Interface mutations in a nanobody designed against a YgiT-type zinc finger protein

The starting design was a 119-residue nanobody (VHH) modelled against a bacterial YgiT-type zinc finger domain-containing protein. It lay across the target's β-strands, which it engaged mainly through CDR2 and CDR3.

Target sequence: MKCMSCKYGEMEEAKTTYFAQLNDCYVIIENVPCMKCSQCGDEFLKSSAAEKIDDILDGIEKIASKIYILDYATAA

Starting nanobody sequence: EVQLVESGGGVVQPGGSLRLSCAASGSSISDYLMAWYRQAPGKQRELVALITPDDSPASADSVKGRFTISRVNAKDTVYLQMNSLRPEDTALYYCYMLYQRGYRSRHYWGQGTLVTVSS

All structures and binding outcomes described here were computed, and none was measured. Residues are numbered sequentially along each chain, without an antibody numbering scheme.

Nanobody residues L33, L50, T52, P53 and A58 covered a largely hydrophobic patch formed by target F19, Y26, I28, I67 and I69, with nanobody D54 meeting target Y26 and K66 at its rim. In CDR3, Q100 lay against target Y18 and F19, while Y103 and S105 paired their backbones with target L45 and E43. Nanobody R104 and R106 formed salt bridges with target D42, and nanobody S105 and H107 hydrogen-bonded to target T16 and E43. Each trial mutated the parent sequence, meaning the best design up to that point, and was compared with it.

1. The first trial combined T52L in CDR2 with S105T in CDR3. T52 had rested against target F19, Y26 and I67, and S105 had hydrogen-bonded to target T16 and E43 while pairing with the E43 backbone. Predicted affinity decreased, and the starting design remained the parent sequence. The mutant could not be placed reliably on the target, so its contacts were unknown. Leucine may have been too bulky for the space around position 52, but this trial did not separate the two mutations.

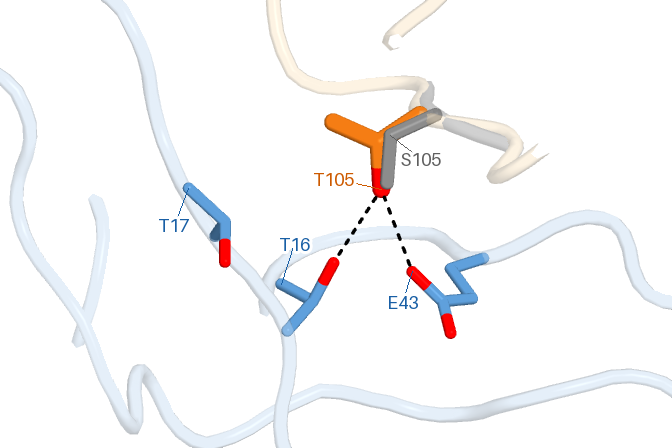
Nanobody mutation S105T is shown with target T16, T17 and E43, with the old side chain in gray, the new one in orange and target residues in blue. The close-ups each come from a single predicted structure, whose polar contacts are dashed; the text goes by what most predictions agree on, which may be fewer bonds.

2. Y103K and R106E altered the charges along CDR3. Y103 had contacted target L45 and A50 and paired with the L45 backbone, while R106 had bonded to target D42 and the backbone of C40. Predicted binding was essentially unchanged, and neither mutation was kept. K103 touched only A50, and E106 had no stable partner. Nanobody R104 lost its salt bridge, and T52 and Q100 lost some contact with target F19. New hydrogen bonds from framework Y37 to target T17 and E30 may have offset these losses.

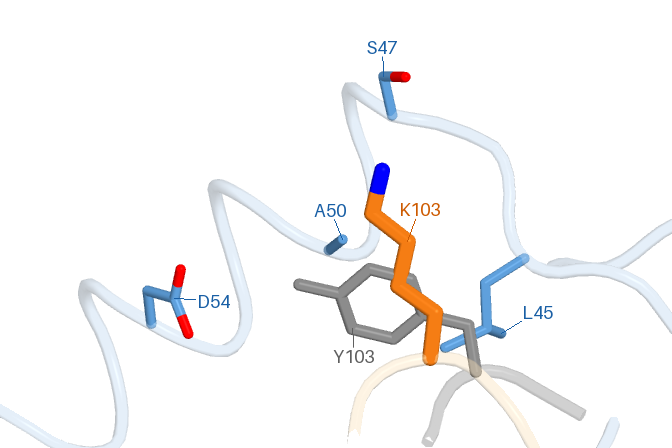
Y103K is shown with target L45, S47, A50 and D54.

3. R106I, made alone, replaced the arginine that had reached target C40 and D42 with a branched hydrophobic residue. The mutant performed about as well as the parent sequence in silico and was not adopted. I106 made no lasting contact, and the bonds from Y103 to target L45 and from S105 to target T16 lapsed, while framework Y37 again engaged target T17 and E30. The R106 salt bridge therefore appeared dispensable, perhaps because water competes effectively for such charged groups.

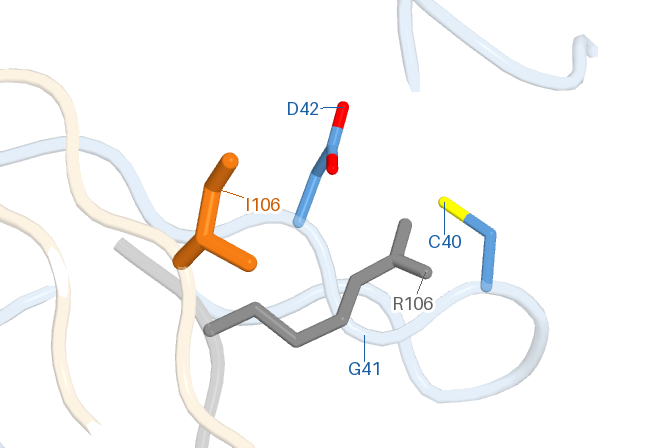
R106I is shown beside target C40, G41 and D42.

4. D54W and Q100L exchanged two polar side chains for hydrophobic ones. D54 had hydrogen-bonded to target Y26 and formed a salt bridge with K66. Q100 had lain against target Y18 and F19 and bonded to the F19 backbone. The pair was predicted to weaken binding and was discarded. No dependable model of the complex emerged. A leucine side chain cannot supply the hydrogen bond made by glutamine, and tryptophan adds bulk while removing a charge, so either mutation could have been responsible.

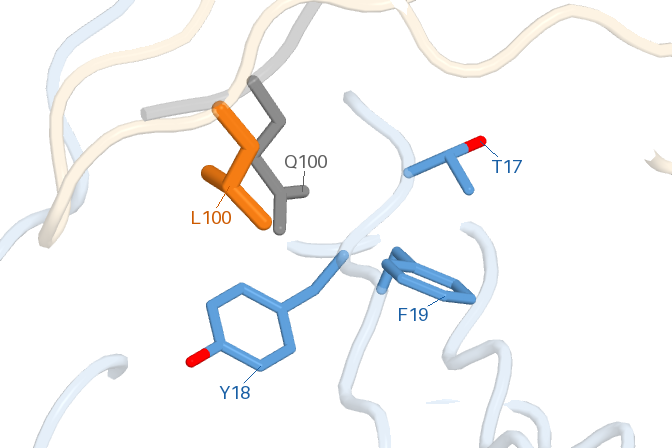
Q100L is shown with target T17, Y18 and F19.

5. Y103L put an aliphatic side chain in place of the ring that had contacted target L45 and the helix residue A50. Predicted affinity stayed about level, leaving the parent sequence in place. L103 kept both the packing and the backbone pairing with L45 but no longer reached A50, and nanobody S105 lost its bond to target T16. The reach of the tyrosine toward the helix seemed to contribute little.

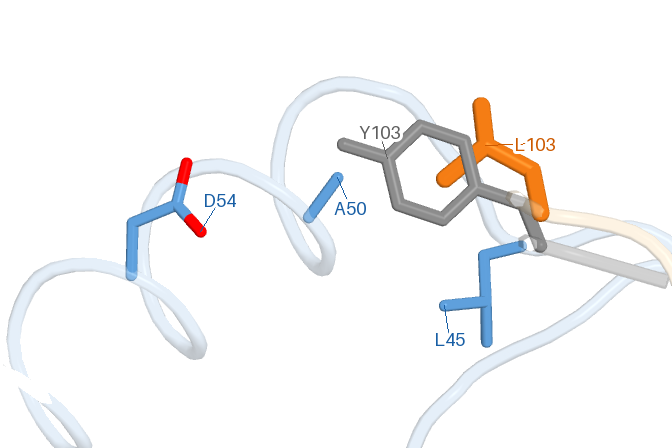
Y103L is shown near target L45, A50 and D54.

6. P57F in CDR2 was paired with H107K in CDR3. P57 had only grazed target I67, whereas H107 had hydrogen-bonded to target T16 and E43 and leaned on T17. The mutations had no clear effect on predicted binding and were not carried forward. F57 remained at the margin of I67, although nearby P53 and S56 gained contact with target Y26 and I67, respectively. K107 formed a salt bridge with E43, which may have roughly compensated for the lost histidine contacts.

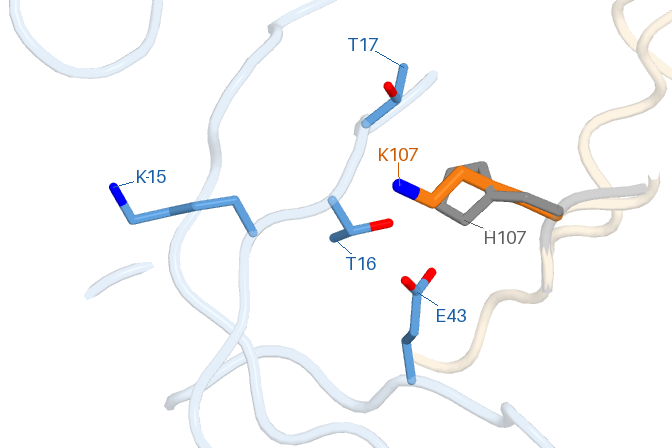
H107K is shown with target K15, T16, T17 and E43.

7. L33P changed the CDR1 residue that had sat against target F19 and I28. This mutant underperformed the parent sequence in silico and was rejected. Its position on the target was too uncertain to assign contacts. Proline is shorter than leucine, lacks a backbone NH and restricts the chain, so it may have both reduced coverage of the hydrophobic patch and distorted the end of CDR1.

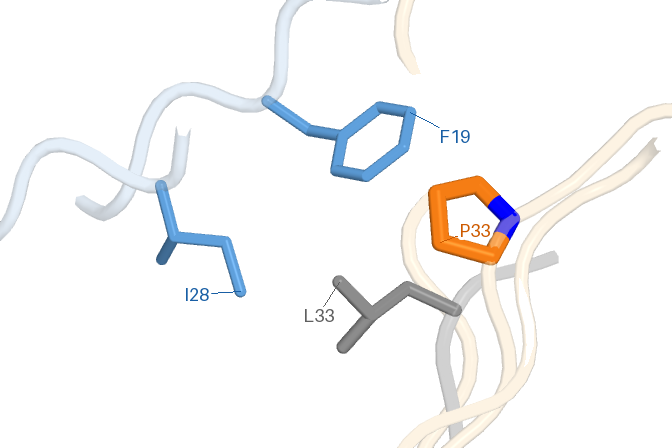
L33P is shown next to target F19 and I28.

8. A58P introduced proline into CDR2, where alanine had touched target I67. Predicted binding was comparable to that of the parent sequence, which was retained. P58 made no consistent contact with the target, and the bond from nanobody S105 to target T16 disappeared. The small alanine contact was probably of minor importance.

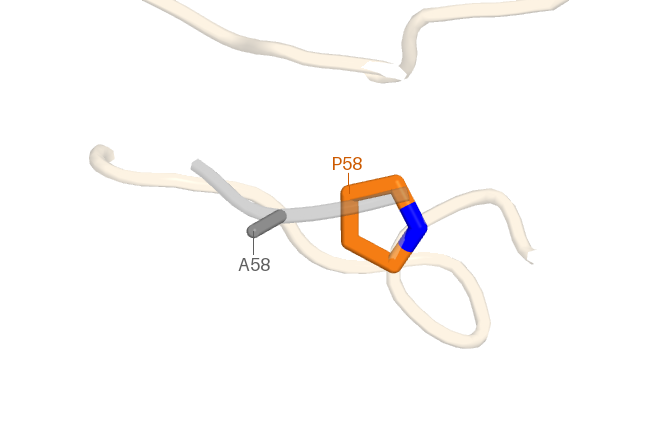
A58P is shown with the old nanobody overlaid on the new pose, with no target residue close enough to be drawn.

9. Q100F and R104H placed two rings in CDR3. Q100 had contacted target Y18 and F19, including the F19 backbone, and R104 had paired with target D42 while lying against F44. The combination was expected to reduce affinity and was dropped. The prediction did not settle on a binding orientation. As in trial 4, removing the glutamine accompanied a decline, which suggested a role for its hydrogen bond, although loss of the arginine charge was an equally possible cause.

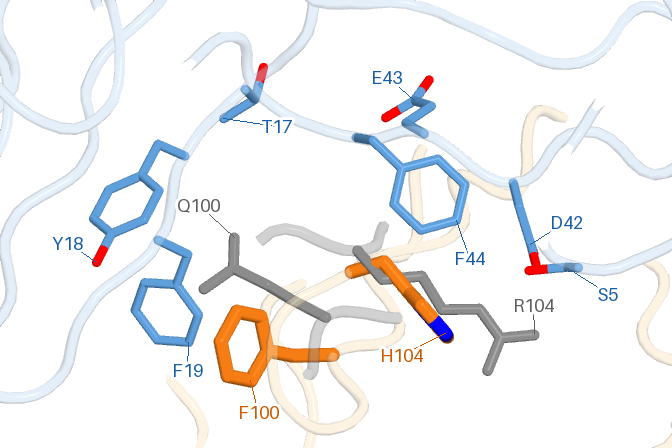
R104H and Q100F are shown with target S5, T17, Y18, F19, D42, E43 and F44.

10. H107Q substituted an amide for the imidazole that had bonded to target T16 and E43 and touched T17. Predicted affinity increased greatly, and this mutant became the parent sequence. Q107 kept the hydrogen bonds to T16 and E43, packed against both residues and added a bond to the backbone of target K15. Framework Y37 and L47 engaged target E30 and I69, respectively, while nanobody D54 lost its salt bridge and S105 its bond to T16. The flexible glutamine, with both a donor and an acceptor, probably matched this polar site better than a rigid histidine or a lysine, which can only donate.

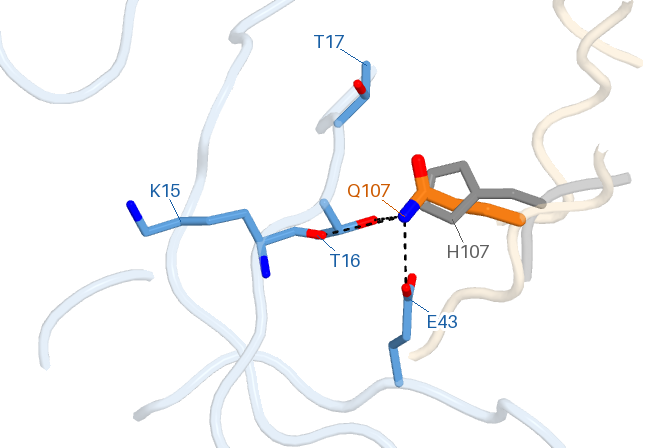
H107Q is shown with target K15, T16, T17 and E43.

11. D54F and L98T were introduced into the parent sequence, now carrying H107Q. D54 had packed against and hydrogen-bonded to target Y26, and L98 in CDR3 had rested on target T17. Predicted binding was much weaker, and both mutations were discarded. The complex was too poorly defined to reveal new contacts. An aromatic residue at position 54 had again accompanied a decline, but the smaller threonine at 98 could also have left a gap over T17.

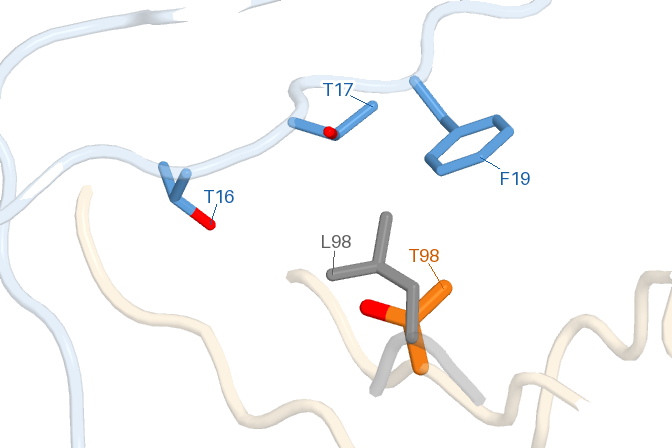
L98T is shown beside target T16, T17 and F19.

12. S105P replaced the serine that had bonded to target E43 through both its backbone and its side chain. This single mutation was predicted to weaken binding sharply and was not kept. P105 lay against target T16 and L45 but made no hydrogen bonds, and nanobody Q107 no longer packed against E43. Gains elsewhere, including the restored salt bridge from D54 to target K66, did not compensate. Proline has neither a backbone NH nor a hydroxyl, so it probably loosened the attachment of CDR3 to the target strand.

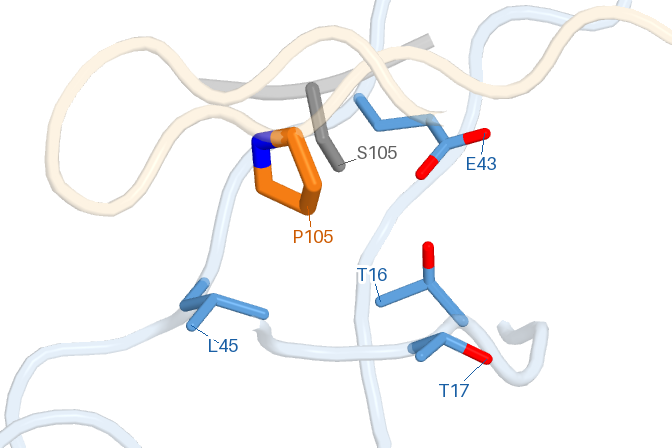
S105P is shown with target T16, T17, E43 and L45.

13. L33S shortened the side chain that had touched target F19, and S105I enlarged the one that had bonded to target E43. Predicted affinity decreased, so the parent sequence stood. S33 still contacted F19. I105 preserved the backbone pairing and reached target L45 but lacked the side-chain hydrogen bond, and framework Y37 lost its bond to target E30. The missing hydroxyl at 105, the reduced hydrophobic surface at 33, or both could explain the result.

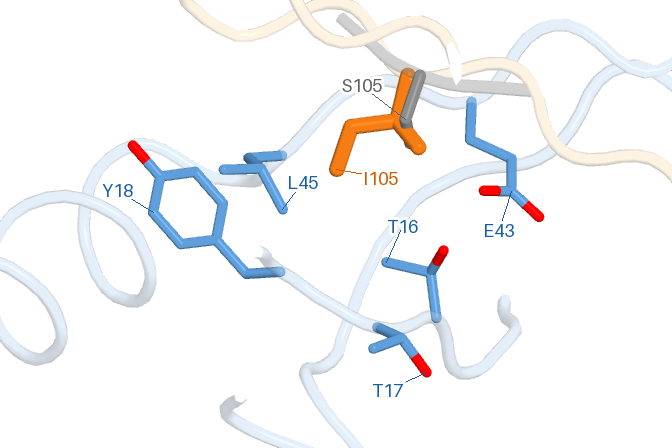
S105I is shown with target T16, T17, Y18, E43 and L45.

14. Y103G removed the side chain that had lain against target L45 and A50. Expected affinity hardly changed, and tyrosine was retained. G103 still paired with the L45 backbone, while nanobody L50 gained contact with target Y26 and I67 and framework D61 bonded to target S65. Together with the lysine and leucine variants, this result suggested that side-chain identity mattered little at position 103.

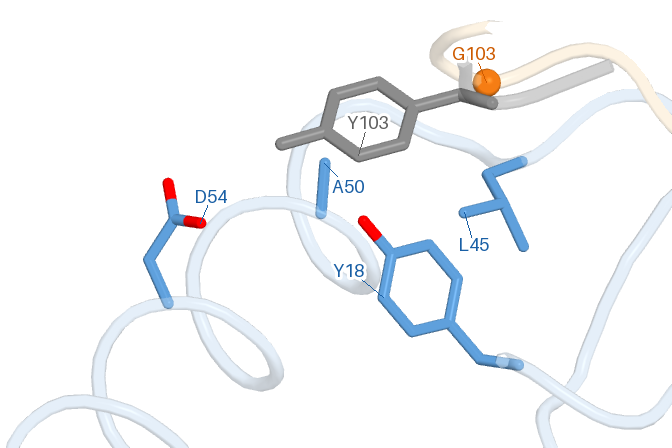
Y103G is shown near target Y18, L45, A50 and D54.

15. A58I and S105H added bulk where alanine had touched target I67 and serine had bonded to target E43. The double mutant underperformed in silico and was set aside. I58 contacted target Y26 as well as I67. H105 kept the backbone pairing, bonded to the backbone of target T17 and pressed against T16, Y18, E43 and L45. These more extensive contacts did not explain the decline, although crowding or loss of the serine hydroxyl may have contributed.

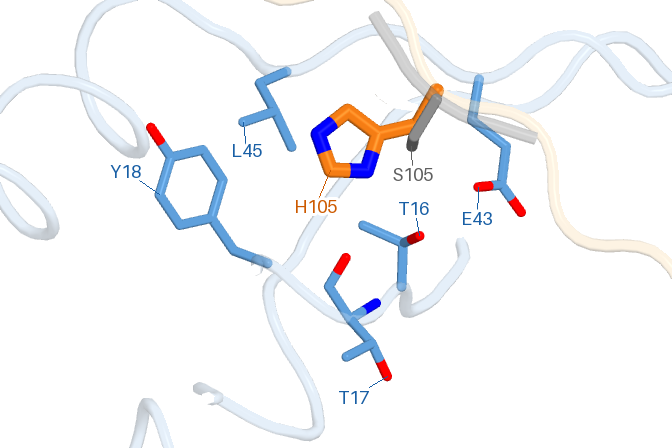
S105H is shown with target T16, T17, Y18, E43 and L45.

16. L98F and S105T changed the CDR3 residues that had rested on target T17 and bonded to target E43, respectively. Predicted binding was stronger, and both mutations entered the parent sequence. F98 stayed on T17, while T105 preserved the bonds to E43 and regained the one to target T16. Nanobody Y96 also bonded to T17 and L50 reached target Y26, although T52 left target F19. Threonine may have held the hydroxyl in a favorable orientation, and phenylalanine may have covered T17 more fully, but neither was tested alone. The result also pointed to T52L as the likelier liability in trial 1, though the parent sequence differed.

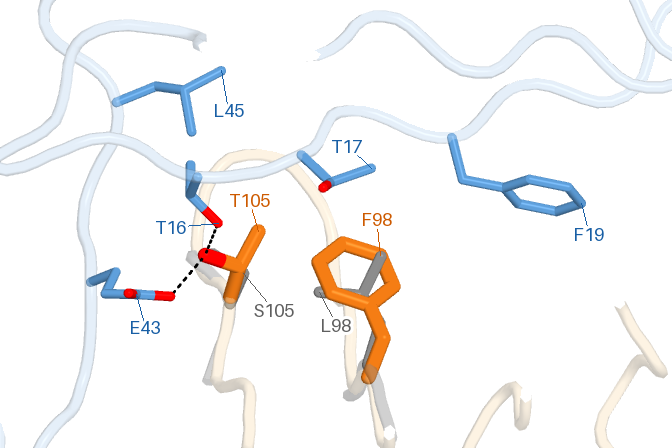
S105T and L98F are shown with target T16, T17, F19, E43 and L45.

The best design overall carried L98F, S105T and H107Q. It far outperformed the starting design in silico, and its interface was predicted with moderate confidence.

Final nanobody sequence: EVQLVESGGGVVQPGGSLRLSCAASGSSISDYLMAWYRQAPGKQRELVALITPDDSPASADSVKGRFTISRVNAKDTVYLQMNSLRPEDTALYYCYMFYQRGYRTRQYWGQGTLVTVSS

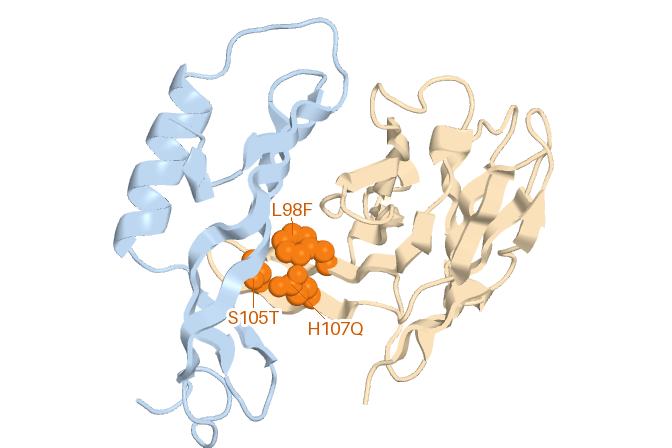
The whole final complex is shown with the target in pale blue, the nanobody in pale orange and the side chains of L98F, S105T and H107Q as orange spheres.

For this target, the predictions favored a binder that pairs its CDR3 backbone with the target's E43–L45 strand and supplies neutral hydrogen-bonding groups to target K15, T16 and E43. The clearest preference was for glutamine at nanobody position 107. Position 105 fared best with a free backbone NH and a small hydroxyl-bearing side chain, particularly threonine combined with phenylalanine at 98 over target T17. The favored design also kept leucines at 33 and 50 and threonine at 52 on the hydrophobic patch, along with Q100 at the target's F19 backbone and R104 at target D42, although of these only position 33 was mutated alone.

The predictions disfavored proline at nanobody positions 33 and 105. Less certainly, because the evidence came from paired mutations, they disfavored bulkier residues at 52 and 105, aromatic residues at 54, small polar residues at 33 and 98, and hydrophobic residues at 100. Positions 103 and 106 tolerated every replacement tried, without predicted benefit. Overall, the predictions favored well-matched hydrogen bonds around target T16 and E43 over simply adding contact surface.